Engineer: How does an antibody grip a patch of strands and loops where greasy side chains lie among charged ones? It has to cover the former without stranding the latter away from water. The target is a bacterial aspartyl/asparaginyl beta-hydroxylase domain-containing protein.

Target sequence: IRDNAPNLMFSRLRPQTHIPPHHGMTNTRLVVHLPLIVPEGCWFRVGNDTRPWIEGQAWVFDDSILHEAMNPTAQDRVILMWDVWNP

Starting antibody Fv: VH: QVQLKESGPGLVAPSQSLSITCTVSGFSHKYYSDNWVRQPPGKGLEWLGMIKWNGKKYYNSALKSRLSISKDNSKSQVFLKMNSLHTDDTARYYCARDLFGIFSYWGQGTTLTVSS VL: DIQMTQSPASLSASVGETVTITCRASGNIGIALAWYQQKQGKSPQLLVYYANSLADGVPSRFSGSGSGTQYSLKINSLQPEDFGSYYCQHTYSYPYTFGGGTKLEIK

Computed backbone of the complex, before any changes:
């Protein structure tokens, strides 16, 4: 068992906000997004895989792969976000 | 490799109806929309309408009474229908596929001439 | 509906020059603005999305800027392959609309 949960935070993406393509420095972590409030139209891309956040459906990705996010709506997008070790 | 190809009648008389088909191949994304865009000779681009991955449809406000967009996912085809054609509808008609408003994939276009 | 007013309608320039094309939106579209290039006889191709992000494979001499209602596409050090037509488009709300276009010709 593991009782060392990584940092868990709420992540708010404000209206009309684009996080341009970027990646992390190492491949030692995986990042989890658990969408809580997602206005229709918000999207996330990891490599060549672009999807909407779907409320309640977690998405796990390798932070070292190029990723990009957009909230094109007039409302906040809110997810729970944390990282785990990349074995 | 992603390819979009429009096919249509080429020449149609005024007052008749247009039907154009866009056939898509090589595309593996799920969350996309299909758009129709036209360009009259020597003029600019005009967005006609779209059908989203979830089936919702939106149309150019000035043309919506004459337009219908539909799709057949089993054949990877998208359809544009336009009624009551005028000579002003002479244009090159493109299909374009977007991921969340970013039109990265365009067909070659097909020319429609509306003439008696 | 939001209308895009693009200027100039046409522009002549020499290879090596720097040009700027502008678009104005009739209402606030934030950063939901794209630029397309269309060479004669060809389909449009994406250059810039979300006002200032370059599409893959687009040379760094292209840059987009602006937010709200005012947007620009700048082309530094024009090359022979840059001549053609340019269109802005918003995707803030439906219907989507294009600007009227700018034809860039060699002087």
């Amino acid at each position: 068992i593991r009782d060392n949960a990584p940092n868990l935070m709420f992540s708010r993406l404000r209206p009309q906000t684009h996080i341009p393509p970027h990646h992390g420095m190492t491949n030692t972590r995986l990042v989890v997004h658990l969408p809580l409030i997602v206005p229709e139209g918000c999207w996330f891309r990891v490599g060549n895989d672009t999807r909407p956040w779907i409320e309640g459906q977690a998405w796990v990705f390798d932070d070292s792969i190029l990723h990009e996010a957009m909230n094109p709506t007039a409302q906040d997008r809110v997810i729970l976000m944390w990282d785990v070790w990349n074995p | 490799q992603v390819q979009l190809k429009e096919s249509g009648p080429g020449l149609v008389a005024p007052s008749q109806s247009l039907s154009i088909t866009c056939t898509v191949s090589g595309f593996s994304h799920k969350y996309y929309s299909d758009n129709w865009v036209r360009q009259p000779p020597g003029k600019g681009l005009e967005w006609l309408g779209m059908i989203k991955w979830n089936g919702k449809k939106y149309y150019n406000s000035a043309l919506k009474s004459r337009l219908s967009i539909s799709k057949d996912n089993s054949k990877s085809q998208v359809f544009l229908k336009m009624n009551s054609l005028h000579t002003d509808d002479t244009a090159r008609y493109y299909c374009a596929r977007d991921l969340f408003g970013i039109f990265s994939y365009w067909g070659q276009g097909t020319t429609l001439t509306v003439s008696s | 509906d939001i209308q895009m007013t693009q200027s100039p309608a046409s522009l002549s320039a020499s290879v090596g020059e720097t040009v700027t094309i502008t678009c104005r939106a009739s209402g606030n579209i934030g950063i939901a603005l794209a630029w397309y290039q269309q060479k004669q006889g060809k389909s449009p191709q994406l250059l810039v999305y979300y006002a200032n992000s370059l599409a893959d494979g687009v040379p760094s001499r292209f840059s987009g800027s602006g937010s709200g209602t005012q947007y620009s596409l700048k082309i530094n050090s024009l090359q022979p392959e840059d001549f053609g037509s340019y269109y802005c488009q918003h995707t803030y709300s439906y219907p989507y609309t294009f600007g009227g276009g700018t034809k860039l010709e060699i002087k």

Analyst: Every structure and outcome here is computed by a predictive model, not measured. H: and L: mark the antibody's heavy and light chains, each numbered sequentially, and unprefixed residues are the target's. The incumbent is the best design so far. It begins as the starting Fv, which the model cannot place reliably, so no contacts can be assigned to it.

Engineer: I claim that L:I31T, in CDR-L1, beats the incumbent. Agree or disagree?

Analyst: Disagree; it is predicted to bind worse. Threonine is smaller and more polar than isoleucine, but the placement remains uncertain, so the cause is unclear.

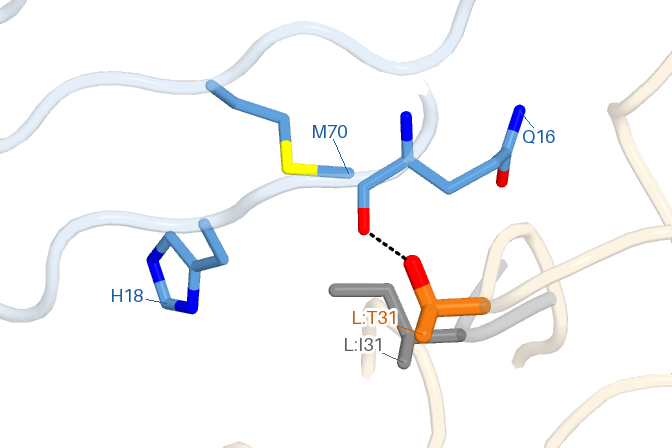
L:I31T near Gln16, His18 and Met70, with the old side chain gray, the new one orange and target residues blue. Dashes in these pictures mark polar contacts in a single prediction; the discussion ignores those that don't recur across predictions.

Engineer: Suppose we introduce H:N54L in CDR-H2, L:I31N, and L:Y49W in the framework. What happens to binding?

Analyst: Predicted binding decreases, again without a dependable pose. Both polar replacements of L:Ile31 have now fared worse, though this one shares the blame with two other substitutions.

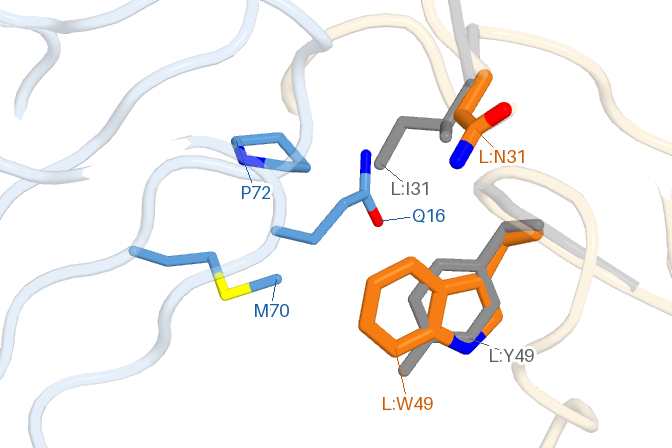
L:I31N and L:Y49W, with Gln16, Met70 and Pro72.

Engineer: Following H:F100I in CDR-H3 and L:G30T in CDR-L1, how does the variant compare?

Analyst: It is expected to bind worse, and its position stays unresolved. Losing an aromatic ring or a flexible glycine could each be responsible.

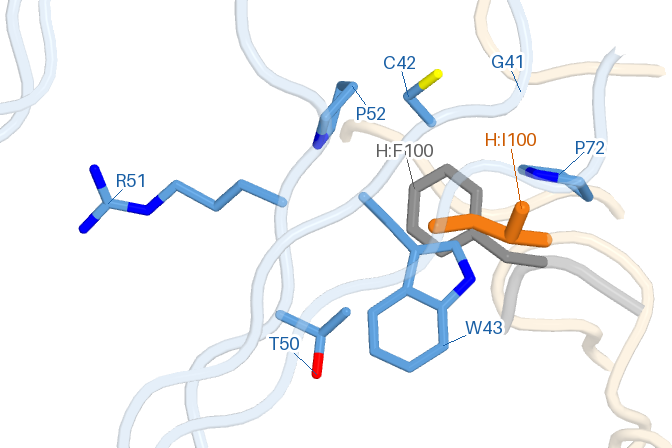
H:F100I, with Trp43, Thr50, Arg51 and Pro52.

Engineer: Do H:Y31K in CDR-H1, H:F100K and L:A32S in CDR-L1 together favour binding?

Analyst: They disfavour it in the model. Two rings become flexible, charged chains, but no trustworthy pose shows which change matters.

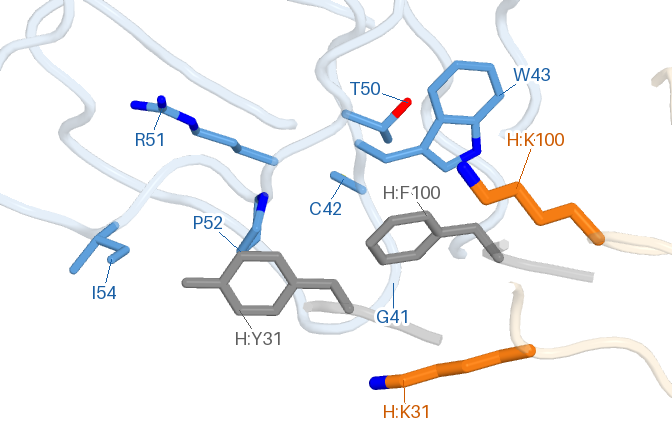
H:F100K and H:Y31K, with Trp43, Arg51, Pro52 and Ile54.

Engineer: Gain, loss or no change from H:Y31E with H:F100I?

Analyst: A predicted loss, with placement still uncertain. Either charge at H:31 has accompanied a decline, but H:Phe100 was replaced both times.

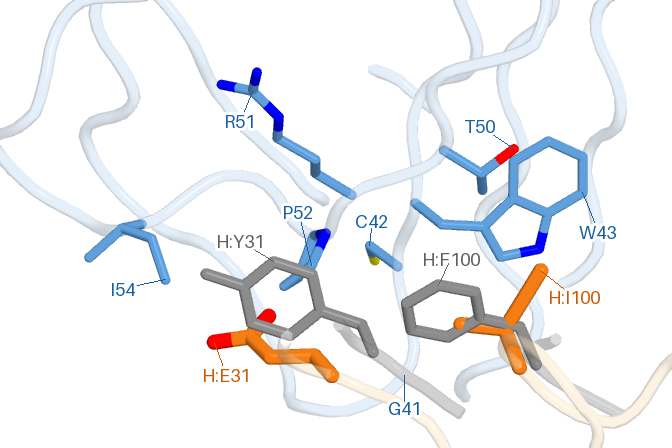
H:F100I and H:Y31E, with Trp43, Arg51, Pro52 and Ile54.

Engineer: I claim that H:W53Y in CDR-H2 plus L:S53L in CDR-L2 beats the incumbent. Agree?

Analyst: Agree, it is predicted to bind better and becomes the incumbent. A credible pose emerges, with H:Tyr53 grazing Pro52 and L:Leu53 brushing His18 and Met70. Leucine may suit those neighbours better than a small, polar serine, but the two substitutions cannot be separated.

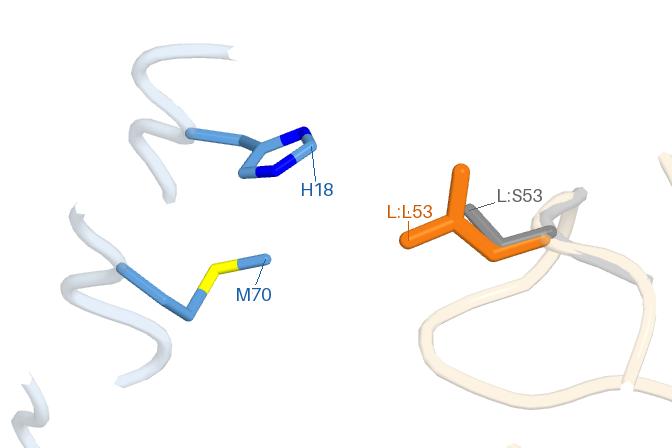
L:S53L, with His18 and Met70.

Engineer: In this incumbent, H:Phe100 rests against Trp43, Thr50, Arg51 and Pro52. What happens with H:F100Q?

Analyst: Predicted binding decreases, and the pose becomes unreliable. A flat, nonpolar ring probably fits this patch in a way that an amide cannot. That would also fit the earlier isoleucine and lysine results.

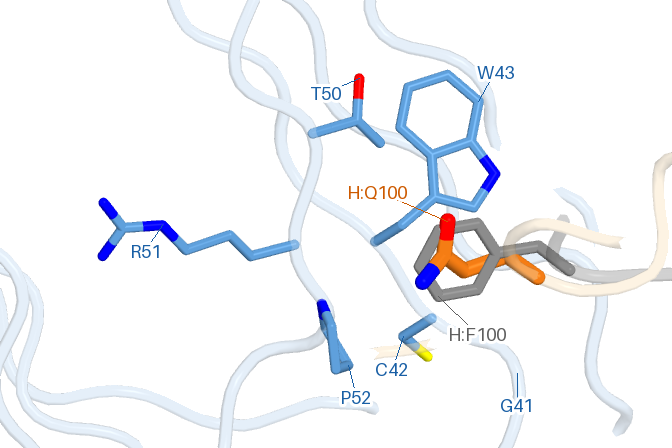
H:F100Q, with Trp43, Thr50, Arg51 and Pro52.

Engineer: L:Tyr94 in CDR-L3 only skims Glu40. Following L:Y94R, how does binding compare?

Analyst: It is computed to be comparable, so the incumbent stays. L:Arg94 forms a salt bridge with Glu40, but the attraction may only repay the cost of drawing both charges away from water.

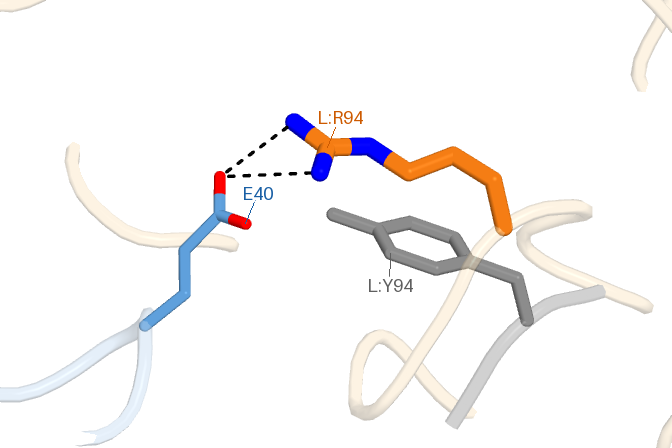
L:Y94R, with Glu40.

Engineer: H:Tyr53 has just that light touch on Pro52. Does H:Y53G favour or disfavour binding?

Analyst: Neither, by prediction, and the tyrosine stays. Glycine makes no lasting contact, while H:Leu99 now leans on Thr50. Either the ring contributes little or that new contact compensates.

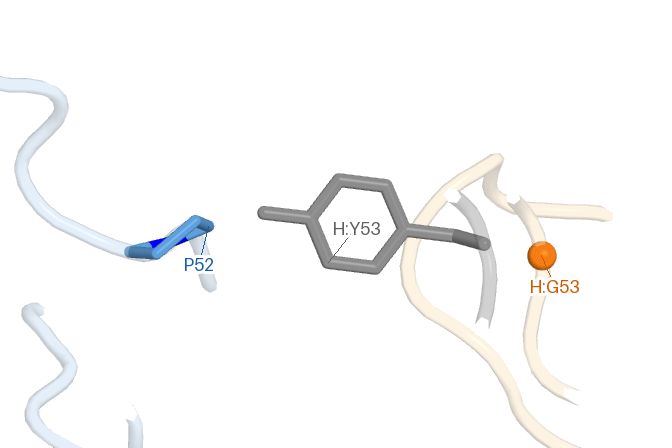
H:Y53G, with Pro52.

Engineer: Take H:Y53K, H:F100W and L:Y50R together. The heavy-chain residues sit as before, while L:Tyr50 in CDR-L2 hydrogen-bonds to Trp43 and lies against Trp43, Met70 and Pro72. Gain, loss or no change?

Analyst: A large predicted loss, and the model can no longer place the antibody. Tryptophan may be too bulky at H:100, and arginine may suit the nonpolar neighbours of L:50 poorly, but no substitution is isolated.

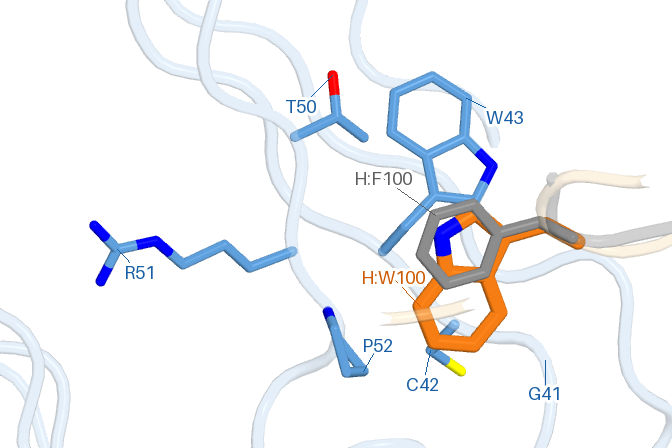
H:F100W, with Trp43, Thr50, Arg51 and Pro52.

Engineer: Now combine H:F100W, L:Y50L and L:L53V, replacing the two rings on Trp43 and the leucine brushing His18 and Met70. I claim it beats the incumbent. Agree?

Analyst: Disagree; it is predicted to bind far worse, with no settled pose. Leucine at L:50 stays nonpolar but gives up the ring and hydroxyl. Both steep declines alter H:Phe100 and L:Tyr50, which suggests that at least one is hard to replace.

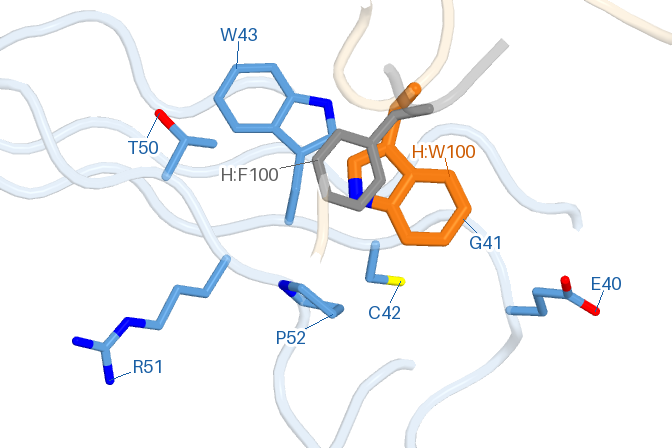
H:F100W, with Glu40, Trp43, Thr50, Arg51 and Pro52.

Engineer: L:Ala32 makes only glancing contact with Gln16. What happens if we introduce L:A32R?

Analyst: Predicted binding increases, and this variant takes over. L:Arg32 hydrogen-bonds to the backbone of Glu40 and packs against Pro72. Its length probably lets it cover nonpolar surface while reaching a polar partner that alanine cannot.

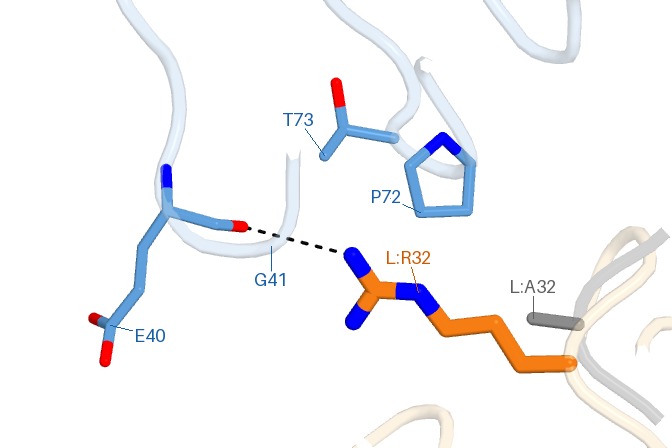
L:A32R, with Glu40, Gly41, Pro72 and Thr73.

Engineer: H:Gly101 in CDR-H3 has no persistent target contact. Following H:G101N, how does the variant compare?

Analyst: It is expected to bind better and is carried forward. H:Asn101 has no persistent contact either, so contacts do not explain the result. It might steady the loop that presents H:Phe100.

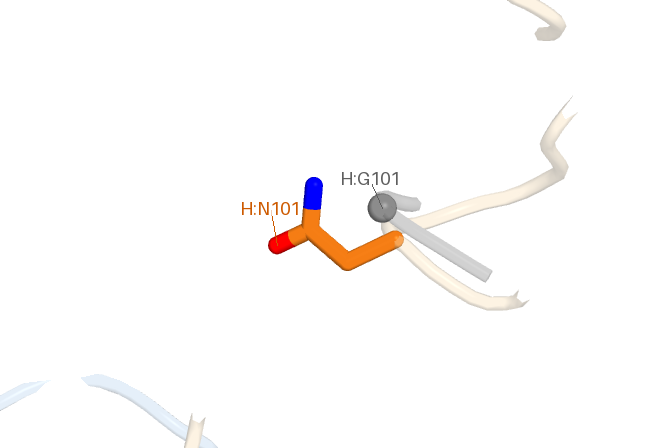
H:G101N, with no target residue close enough to draw.

Engineer: H:Tyr58 in CDR-H2 also lacks a stable contact. Does H:Y58H favour or disfavour binding?

Analyst: Neither in the model, so the incumbent stands. Histidine likewise stays clear of the target, which probably makes the swap immaterial.

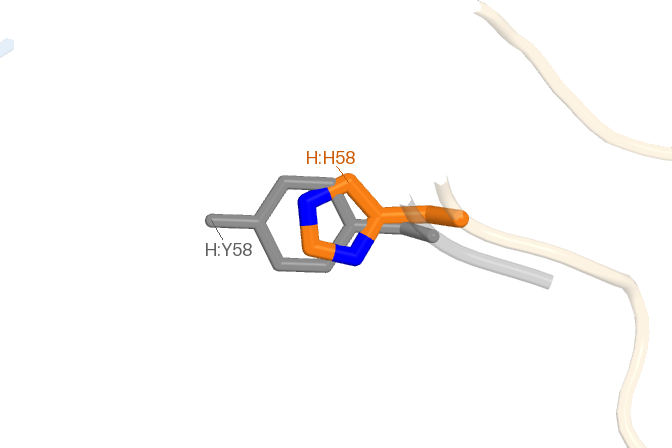
H:Y58H, with no target residue within drawing range.

Engineer: Consider H:I102K in CDR-H3, L:L53W and L:Y94R. In the incumbent, H:Ile102 grazes Trp43, L:Leu53 packs against His18, and L:Tyr94 holds no steady contact. Gain, loss or no change?

Analyst: A predicted gain, making this the incumbent. L:Trp53 spreads across His18, Trp43 and Met70, L:Arg94 forms a salt bridge with Glu40, and H:Lys102 has no lasting contact. L:Arg32 adds packing on Thr73, while L:Tyr50 loses its packing on Trp43 but keeps the hydrogen bond. The broader ring at L:53 is a plausible contributor, since L:Y94R alone was neutral in an earlier background, but the credit belongs to the trio.

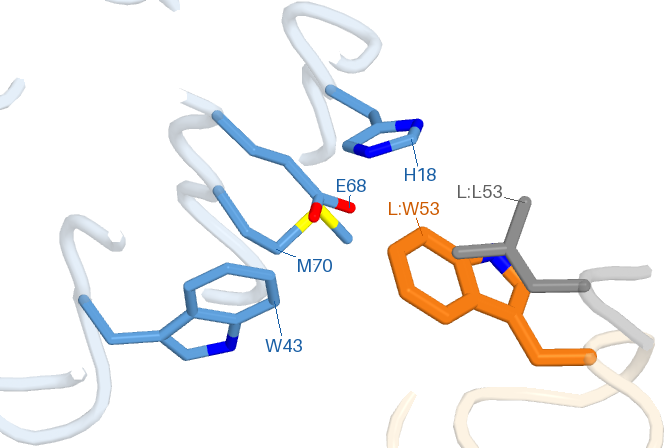
L:L53W, with His18, Trp43, Glu68 and Met70.

Engineer: Which design is best overall?

Analyst: That one, carrying H:W53Y, H:G101N, H:I102K, L:A32R, L:S53W and L:Y94R. It is predicted to bind far better than the start, though confidence in its interface is only moderate.

Final sequence: VH: QVQLKESGPGLVAPSQSLSITCTVSGFSHKYYSDNWVRQPPGKGLEWLGMIKYNGKKYYNSALKSRLSISKDNSKSQVFLKMNSLHTDDTARYYCARDLFNKFSYWGQGTTLTVSS VL: DIQMTQSPASLSASVGETVTITCRASGNIGIRLAWYQQKQGKSPQLLVYYANWLADGVPSRFSGSGSGTQYSLKINSLQPEDFGSYYCQHTYSRPYTFGGGTKLEIK

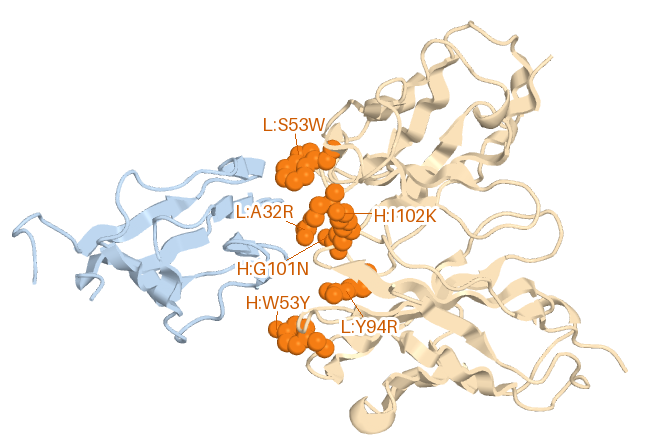
The whole final complex, with the target pale blue, the binder pale orange and side chains that differ from the start as orange spheres.

Engineer: So what does this target want from a binder?

Analyst: The predictions favour aromatic rings around Trp43: phenylalanine at H:100 on the Thr50 to Pro52 side, with a hydrogen-bonding tyrosine at L:50 and a broad tryptophan at L:53 on the Met70 side. H:Tyr31 covers Arg51 and Pro52, and nonpolar L:Ile31 covers Gln16 and Pro72.

They also favour long, positive side chains near Glu40. L:Arg32 reaches its backbone and helps as a single change. H:Lys52 and L:Arg94 pair with its charge, although adding the L:Arg94 bridge alone brings no predicted gain. Asparagine is preferred to glycine at H:101, for reasons the contacts leave open.

Avoid polar replacements for L:Ile31, and avoid replacing H:Phe100 or L:Tyr50. Every variant that does so is predicted to bind worse, though L:Tyr50 is only ever changed alongside H:Phe100.